# A helical minibinder on a MarR-family regulator

The surface covered by the binder was built from several helices and their adjoining loops. It offered exposed backbone groups, small polar side chains and a few hydrophobic patches, interspersed with charged residues. It belonged to the target, a DNA-binding transcriptional regulator of the MarR family from Micrococcaceae.

Target sequence: MKTEAVDDLGMLADLLLDVARLIRMAEPHGDMPALTETERMVMRIVDLAPGLTPSEIADRSVLQRPNVSVALRSLEAKGLVDRTERVGRNVVVRPTEAAASSLERLRTALRKVMEEAMEGTDTSTLLALSAPLRELEQKLFALRRPTGTP

Starting binder, 74 residues: MSKEEAKRELSAALAFIESNLENSKKQFPDAMEEAEESGDPEDFEGAYDGFRLNLEYIGGLYESVKEFYERYLA

Along the binder's first helix, F16 rested on target H29 and A34, N20 and N23 hydrogen-bonded to the backbone of the target loop at L35 and A34, and Q27 bonded to target T36 and T38. Farther on, binder D30, A31 and E34 covered the patch around target P66 and V70. On the second helix, binder N54 engaged target T36 through T38, Y57 lay against target R24, E37 and R40, and S64 met target M25.

All structures were computed, so every effect on binding is a prediction rather than a measurement. Each trial made replacements in the best binder so far, called the baseline.

## 1. A13I + D30Y

A13I + D30Y was a predicted regression from the baseline. On the first helix, binder A13 had grazed target H29, and isoleucine added only a marginal approach to target M25. Tyrosine at position 30 lay on target V70 as aspartate had, while binder Y57 lost contact with target R40. The extra bulk brought no substantial new interaction, and the pair was discarded.

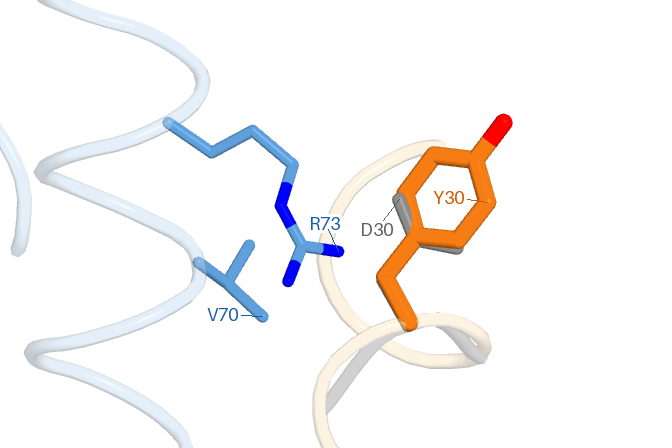
D30Y beside target V70 and R73, with the old side chain in gray, the new one in orange and target residues in blue. Only one of the repeated predictions is pictured each time, with dashes for its possible hydrogen bonds; only those that persist from model to model count as bonds in the text.

## 2. D30I

With D30I in place, the binder was predicted to bind far worse. Aspartate had rested on target V70, seemingly a natural partner for isoleucine, but the variant could not be placed reliably on the target. Removing a negative charge near target R73 may have contributed, although no dependable contacts were available to support this. D30 stayed.

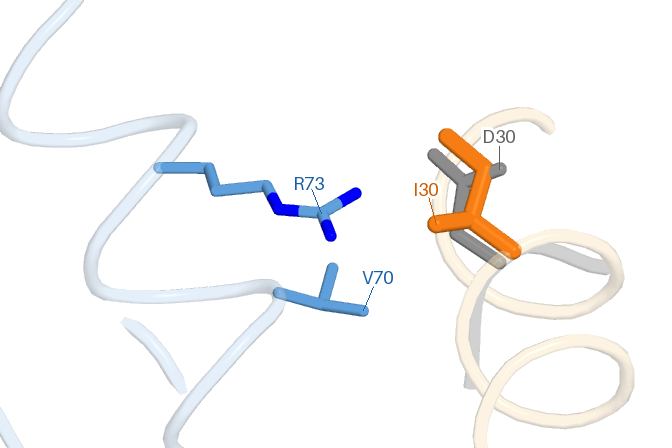
D30I with target V70 and R73.

## 3. D49E

Relative to the baseline, D49E left the modelled interaction about as strong as before. Neither acid at this second-helix position made a persistent contact with the target, so lengthening the side chain while preserving its charge apparently had little to act on. The replacement was not kept.

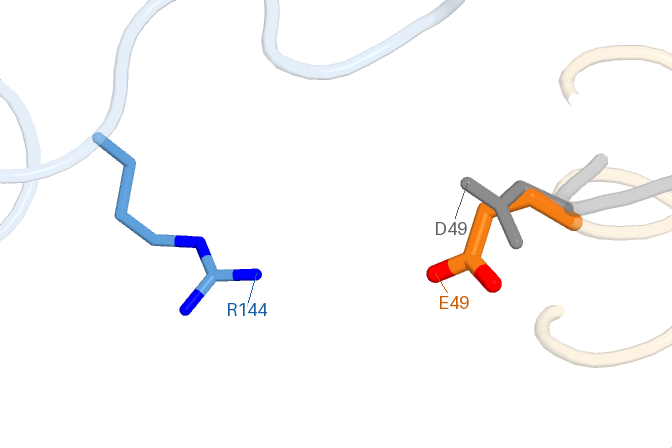
D49E with target R144.

## 4. E42T

E42T brought essentially no predicted change from the baseline. Glutamate on the binder's second helix had brushed target Q64, whereas threonine found no lasting partner, and binder A31 also slipped off target P66. Both contacts seemed dispensable in this setting. The starting design remained the baseline.

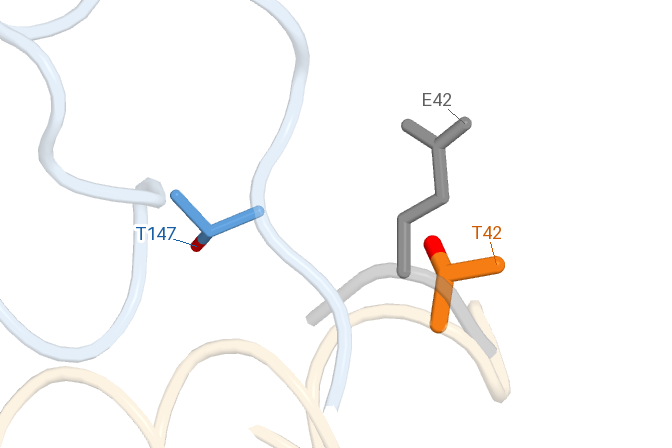
E42T with target T147.

## 5. N23D

With N23D in place, the binder plausibly bound better, according to the prediction. Asparagine on the first helix had hydrogen-bonded to the backbone of target A34. Aspartate gave up that bond and formed a salt bridge with target K78, while binder A13 settled against target H29.

The two side chains are nearly the same size, so the main difference was charge. The new carboxylate also lay close to target E39, but attraction to the lysine appeared to outweigh that repulsion. N23D entered the baseline.

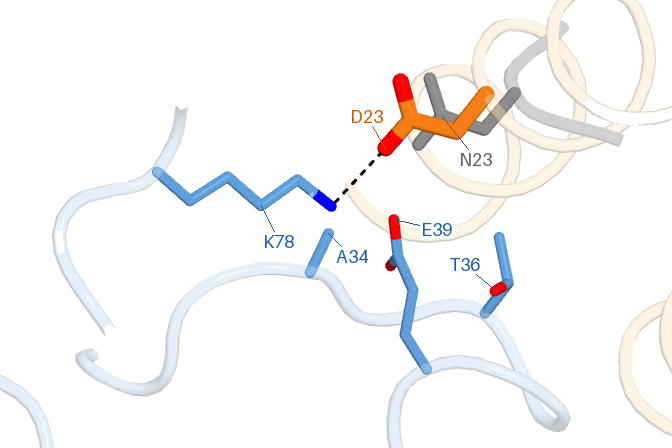
N23D with target A34, T36, E39 and K78.

## 6. A35T + E63D

Relative to the baseline, A35T + E63D made the computed interaction weaker. Position 35 on the binder's first helix only skimmed target P66 with either side chain, and position 63 on the second stayed unengaged. The losses lay elsewhere, as binder A13 left target H29 and binder N54 left target T36. The contacts at the replaced positions did not explain the result, and neither replacement was retained.

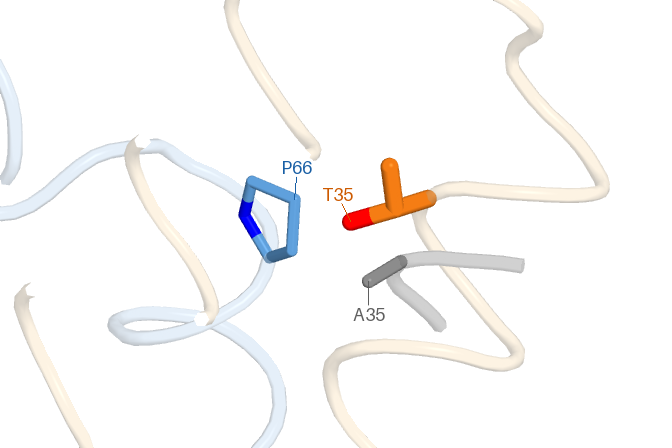
A35T with target P66.

## 7. Q27K + D43E

Q27K + D43E was a large predicted regression from the baseline. Binder Q27 had hydrogen-bonded to target T36, T38 and E39 and leaned on V70, while binder D43 had covered target P66. The variant had no trustworthy bound arrangement. A glutamine side chain both donates and accepts hydrogen bonds, whereas lysine's only donates, so disruption of this polar site was a reasonable suspicion. Its effect could not be separated from that of D43E, and both were dropped.

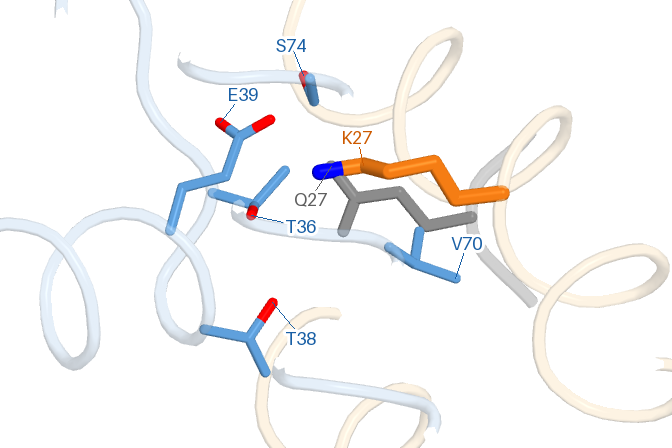
Q27K, with the variant laid onto the earlier design's pose, beside target T36, T38, E39, V70 and S74.

## 8. E63L

With E63L in place, the binder was expected to bind about the same. Although target M25 was in the vicinity, leucine engaged the target no more steadily than glutamate had. Added hydrophobic surface apparently offered nothing where it reached no partner, and the baseline stood.

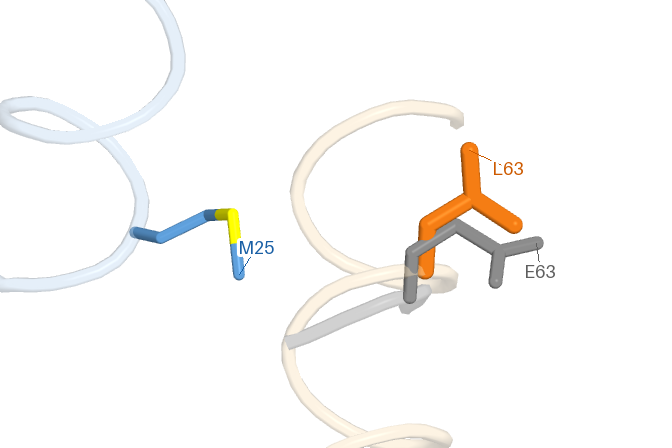
E63L with target M25.

## 9. N20Y + L61E

Relative to the baseline, N20Y + L61E weakened the predicted interaction. Binder N20 had hydrogen-bonded to the backbone of target L35. Tyrosine instead lay across target L35 and T36 and bonded to the E37 backbone. On the second helix, binder L61 had grazed target R24, and glutamate made similarly faint contact with R24 and H29.

Binder Y57 gained a hydrogen bond to target R24, but binder A13 left target H29, and binder N54 lost both its hydrogen bond and its packing with target T38. The new contacts may have come at the expense of better ones, though neither replacement could be blamed alone. Both were set aside.

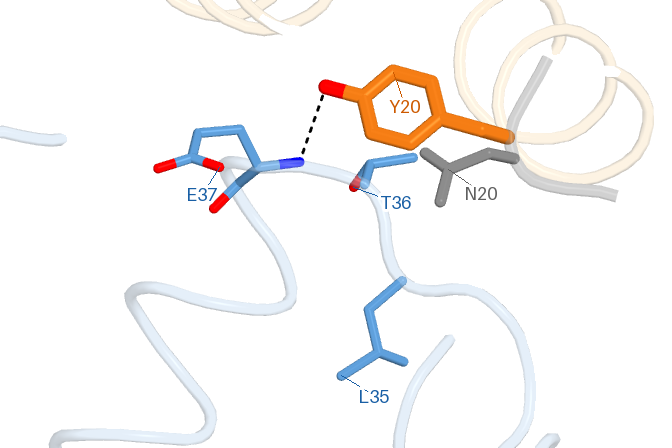
N20Y with target L35, T36 and E37.

## 10. D30Y

D30Y alone was a computed regression from the baseline. The ring kept the contact with target V70, but binder A13 parted from target H29 and binder N54 from target T36. Unlike trial 1, this isolated the tyrosine as unfavorable. Together with D30I, it suggested that the position suited an acid better than a large or branched uncharged group. Aspartate was retained.

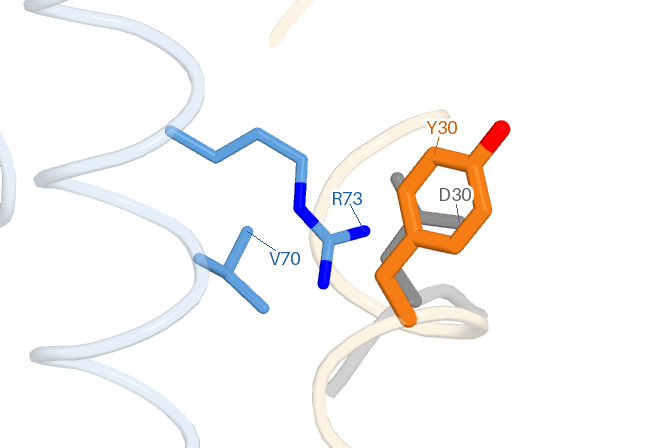
D30Y with target V70 and R73.

## 11. F16Y + D30E

With F16Y + D30E in place, the binder was predicted to bind better. Tyrosine at position 16 preserved phenylalanine's contact with target A34 and added a hydrogen bond to the backbone of target L35. Glutamate at position 30 stayed on target V70 and, being a methylene longer than aspartate, reached target R73 in a salt bridge. Binder A31 lost its contact with target P66.

Each replacement added a polar interaction to existing packing, but their separate contributions were unresolved. Both were carried forward.

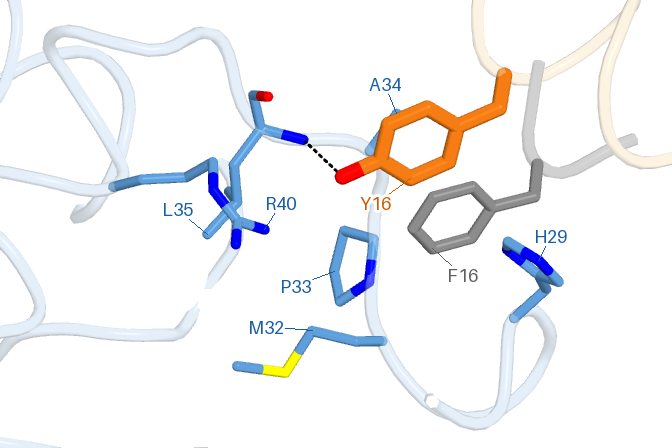
F16Y with target H29, M32, P33, A34, L35 and R40.

## 12. G50D

Relative to the baseline, G50D made the modelled interaction far weaker. Glycine on the binder's second helix had lightly touched target T38 and N67, and with aspartate no reliable complex emerged. The absence of a side chain probably allowed the helix to approach closely, making glycine more valuable than its faint contacts implied. G50 was kept.

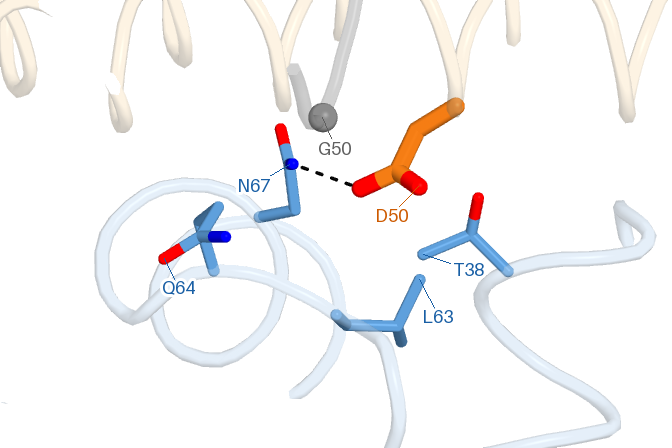
G50D with target T38, L63, Q64 and N67.

## 13. Q27N

Q27N was a predicted step back from the baseline. Asparagine preserved the hydrogen bond to target E39 and the contact with V70, but lost the bond to target T36. Binder A31 returned to target P66 without making up the difference. Since the amide was conserved, the likely problem was reach, with the shorter side chain unable to span the site. Glutamine remained.

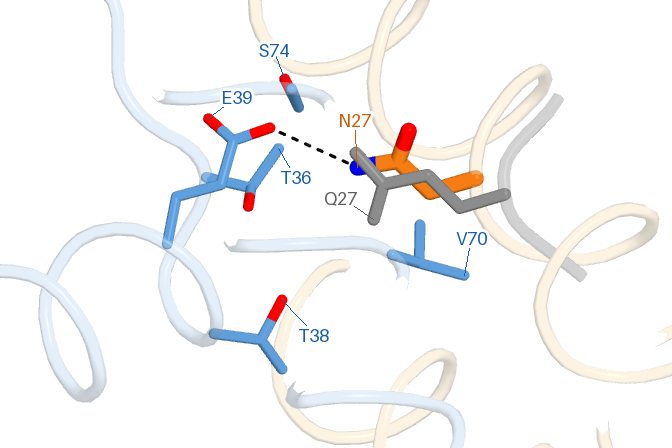
Q27N with target T36, T38, E39, V70 and S74.

## 14. G50D + E63Q

With G50D + E63Q in place, the binder was expected to bind far worse. Where glycine had made only light contact, aspartate pressed against target T38 and N67 and hydrogen-bonded to T38. Binder Q27 exchanged its bond to target T36 for one to S74, and binder N54 lost its packing against target T36 and T38. Binder position 63 still had no steady partner.

Given trial 12, G50D was the probable cause, apparently making its own contacts by displacing those of its neighbors. The baseline was unchanged.

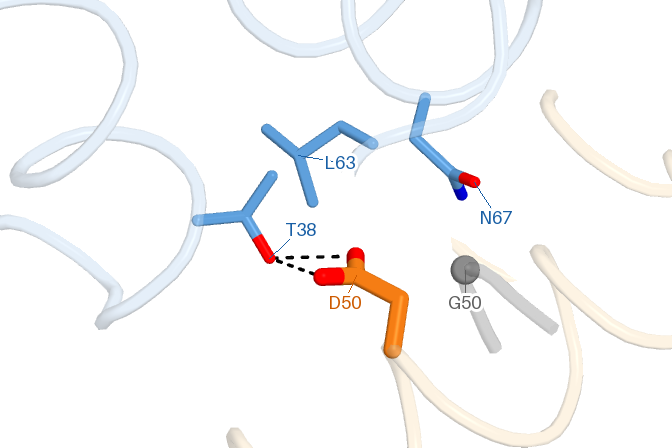
G50D with target T38, L63 and N67.

## 15. A13S + G60L

Relative to the baseline, A13S + G60L made the predicted interaction stronger. Neither position had held a steady contact in the baseline. Serine merely brushed target H29, but leucine on the second helix settled against target R21, R24 and M25. Binder N54 lost its packing against target T38.

Methionine and the aliphatic stems of arginines can form a good seat for leucine. The contacts therefore pointed toward G60L, although no variant tested it alone. Both replacements joined the baseline.

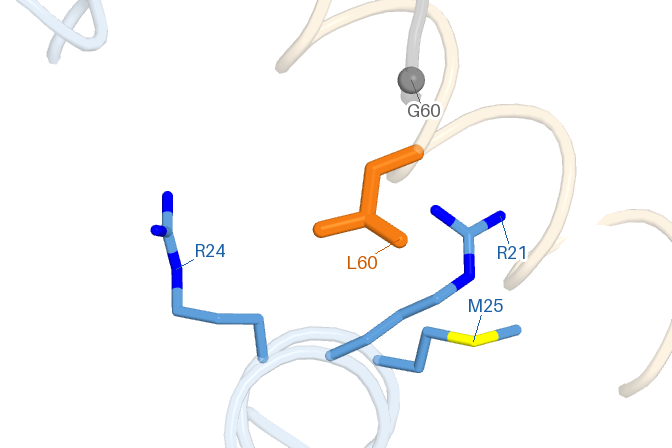
G60L with target R21, R24 and M25.

## 16. S2T + K26R

S2T + K26R produced no appreciable predicted change from the baseline. Binder position 2, in the N-terminal loop, and position 26, on the first helix, lacked persistent target contacts before and after. The salt bridge from binder E30 to target R73, which had lapsed in the baseline, reappeared without evident benefit. Neither replacement was adopted.

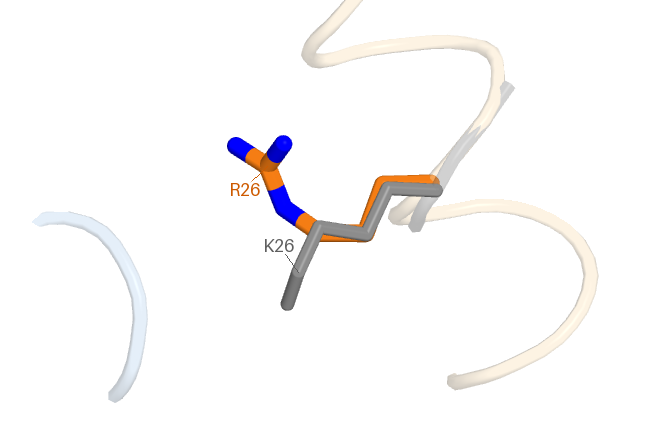
K26R, with no target residue close enough to be drawn.

## The resulting design

The best design came from trial 15 and carried A13S + F16Y + N23D + D30E + G60L. It was predicted to bind far better than the starting binder, and its interface was modelled with confidence.

Final sequence: MSKEEAKRELSASLAYIESNLEDSKKQFPEAMEEAEESGDPEDFEGAYDGFRLNLEYIGLLYESVKEFYERYLA

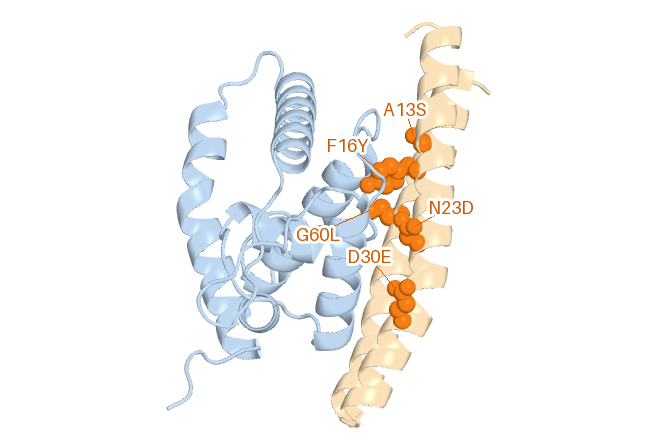
The whole final complex, with the target in pale blue, the binder in pale orange and side chains that differ from the start as orange spheres.

## What the target asked of a binder

At the center, the predictions favored a hydrogen-bond network on target L35 through E39, supplied by the amides of binder N20, Q27 and N54 and by tyrosine at position 16. Position 27 appeared to need the full length of glutamine. Nearby, binder G46 bonded through its backbone to target N67, and G50 seemed to leave room for a close approach.

Along the first helix, the predictions favored acids facing the target's basic residues. Binder D23 paired with target K78, while binder E30 and E34 lay on target V70 and P66, respectively, with E34 holding the salt bridge to target R73 in the final model. On the second helix, the favored design placed large aromatic or aliphatic side chains, Y57 and L60, against the patch formed by target R21, R24, M25 and R40, with binder S64 bonding to the backbone of target M25.

The predictions argued against aspartate at binder position 50, a shorter amide at 27, and isoleucine or tyrosine at 30. Replacements at binder positions 2, 26, 42, 49 and 63 offered no gain. Added contacts tended to be favored when they left the central hydrogen bonds largely intact.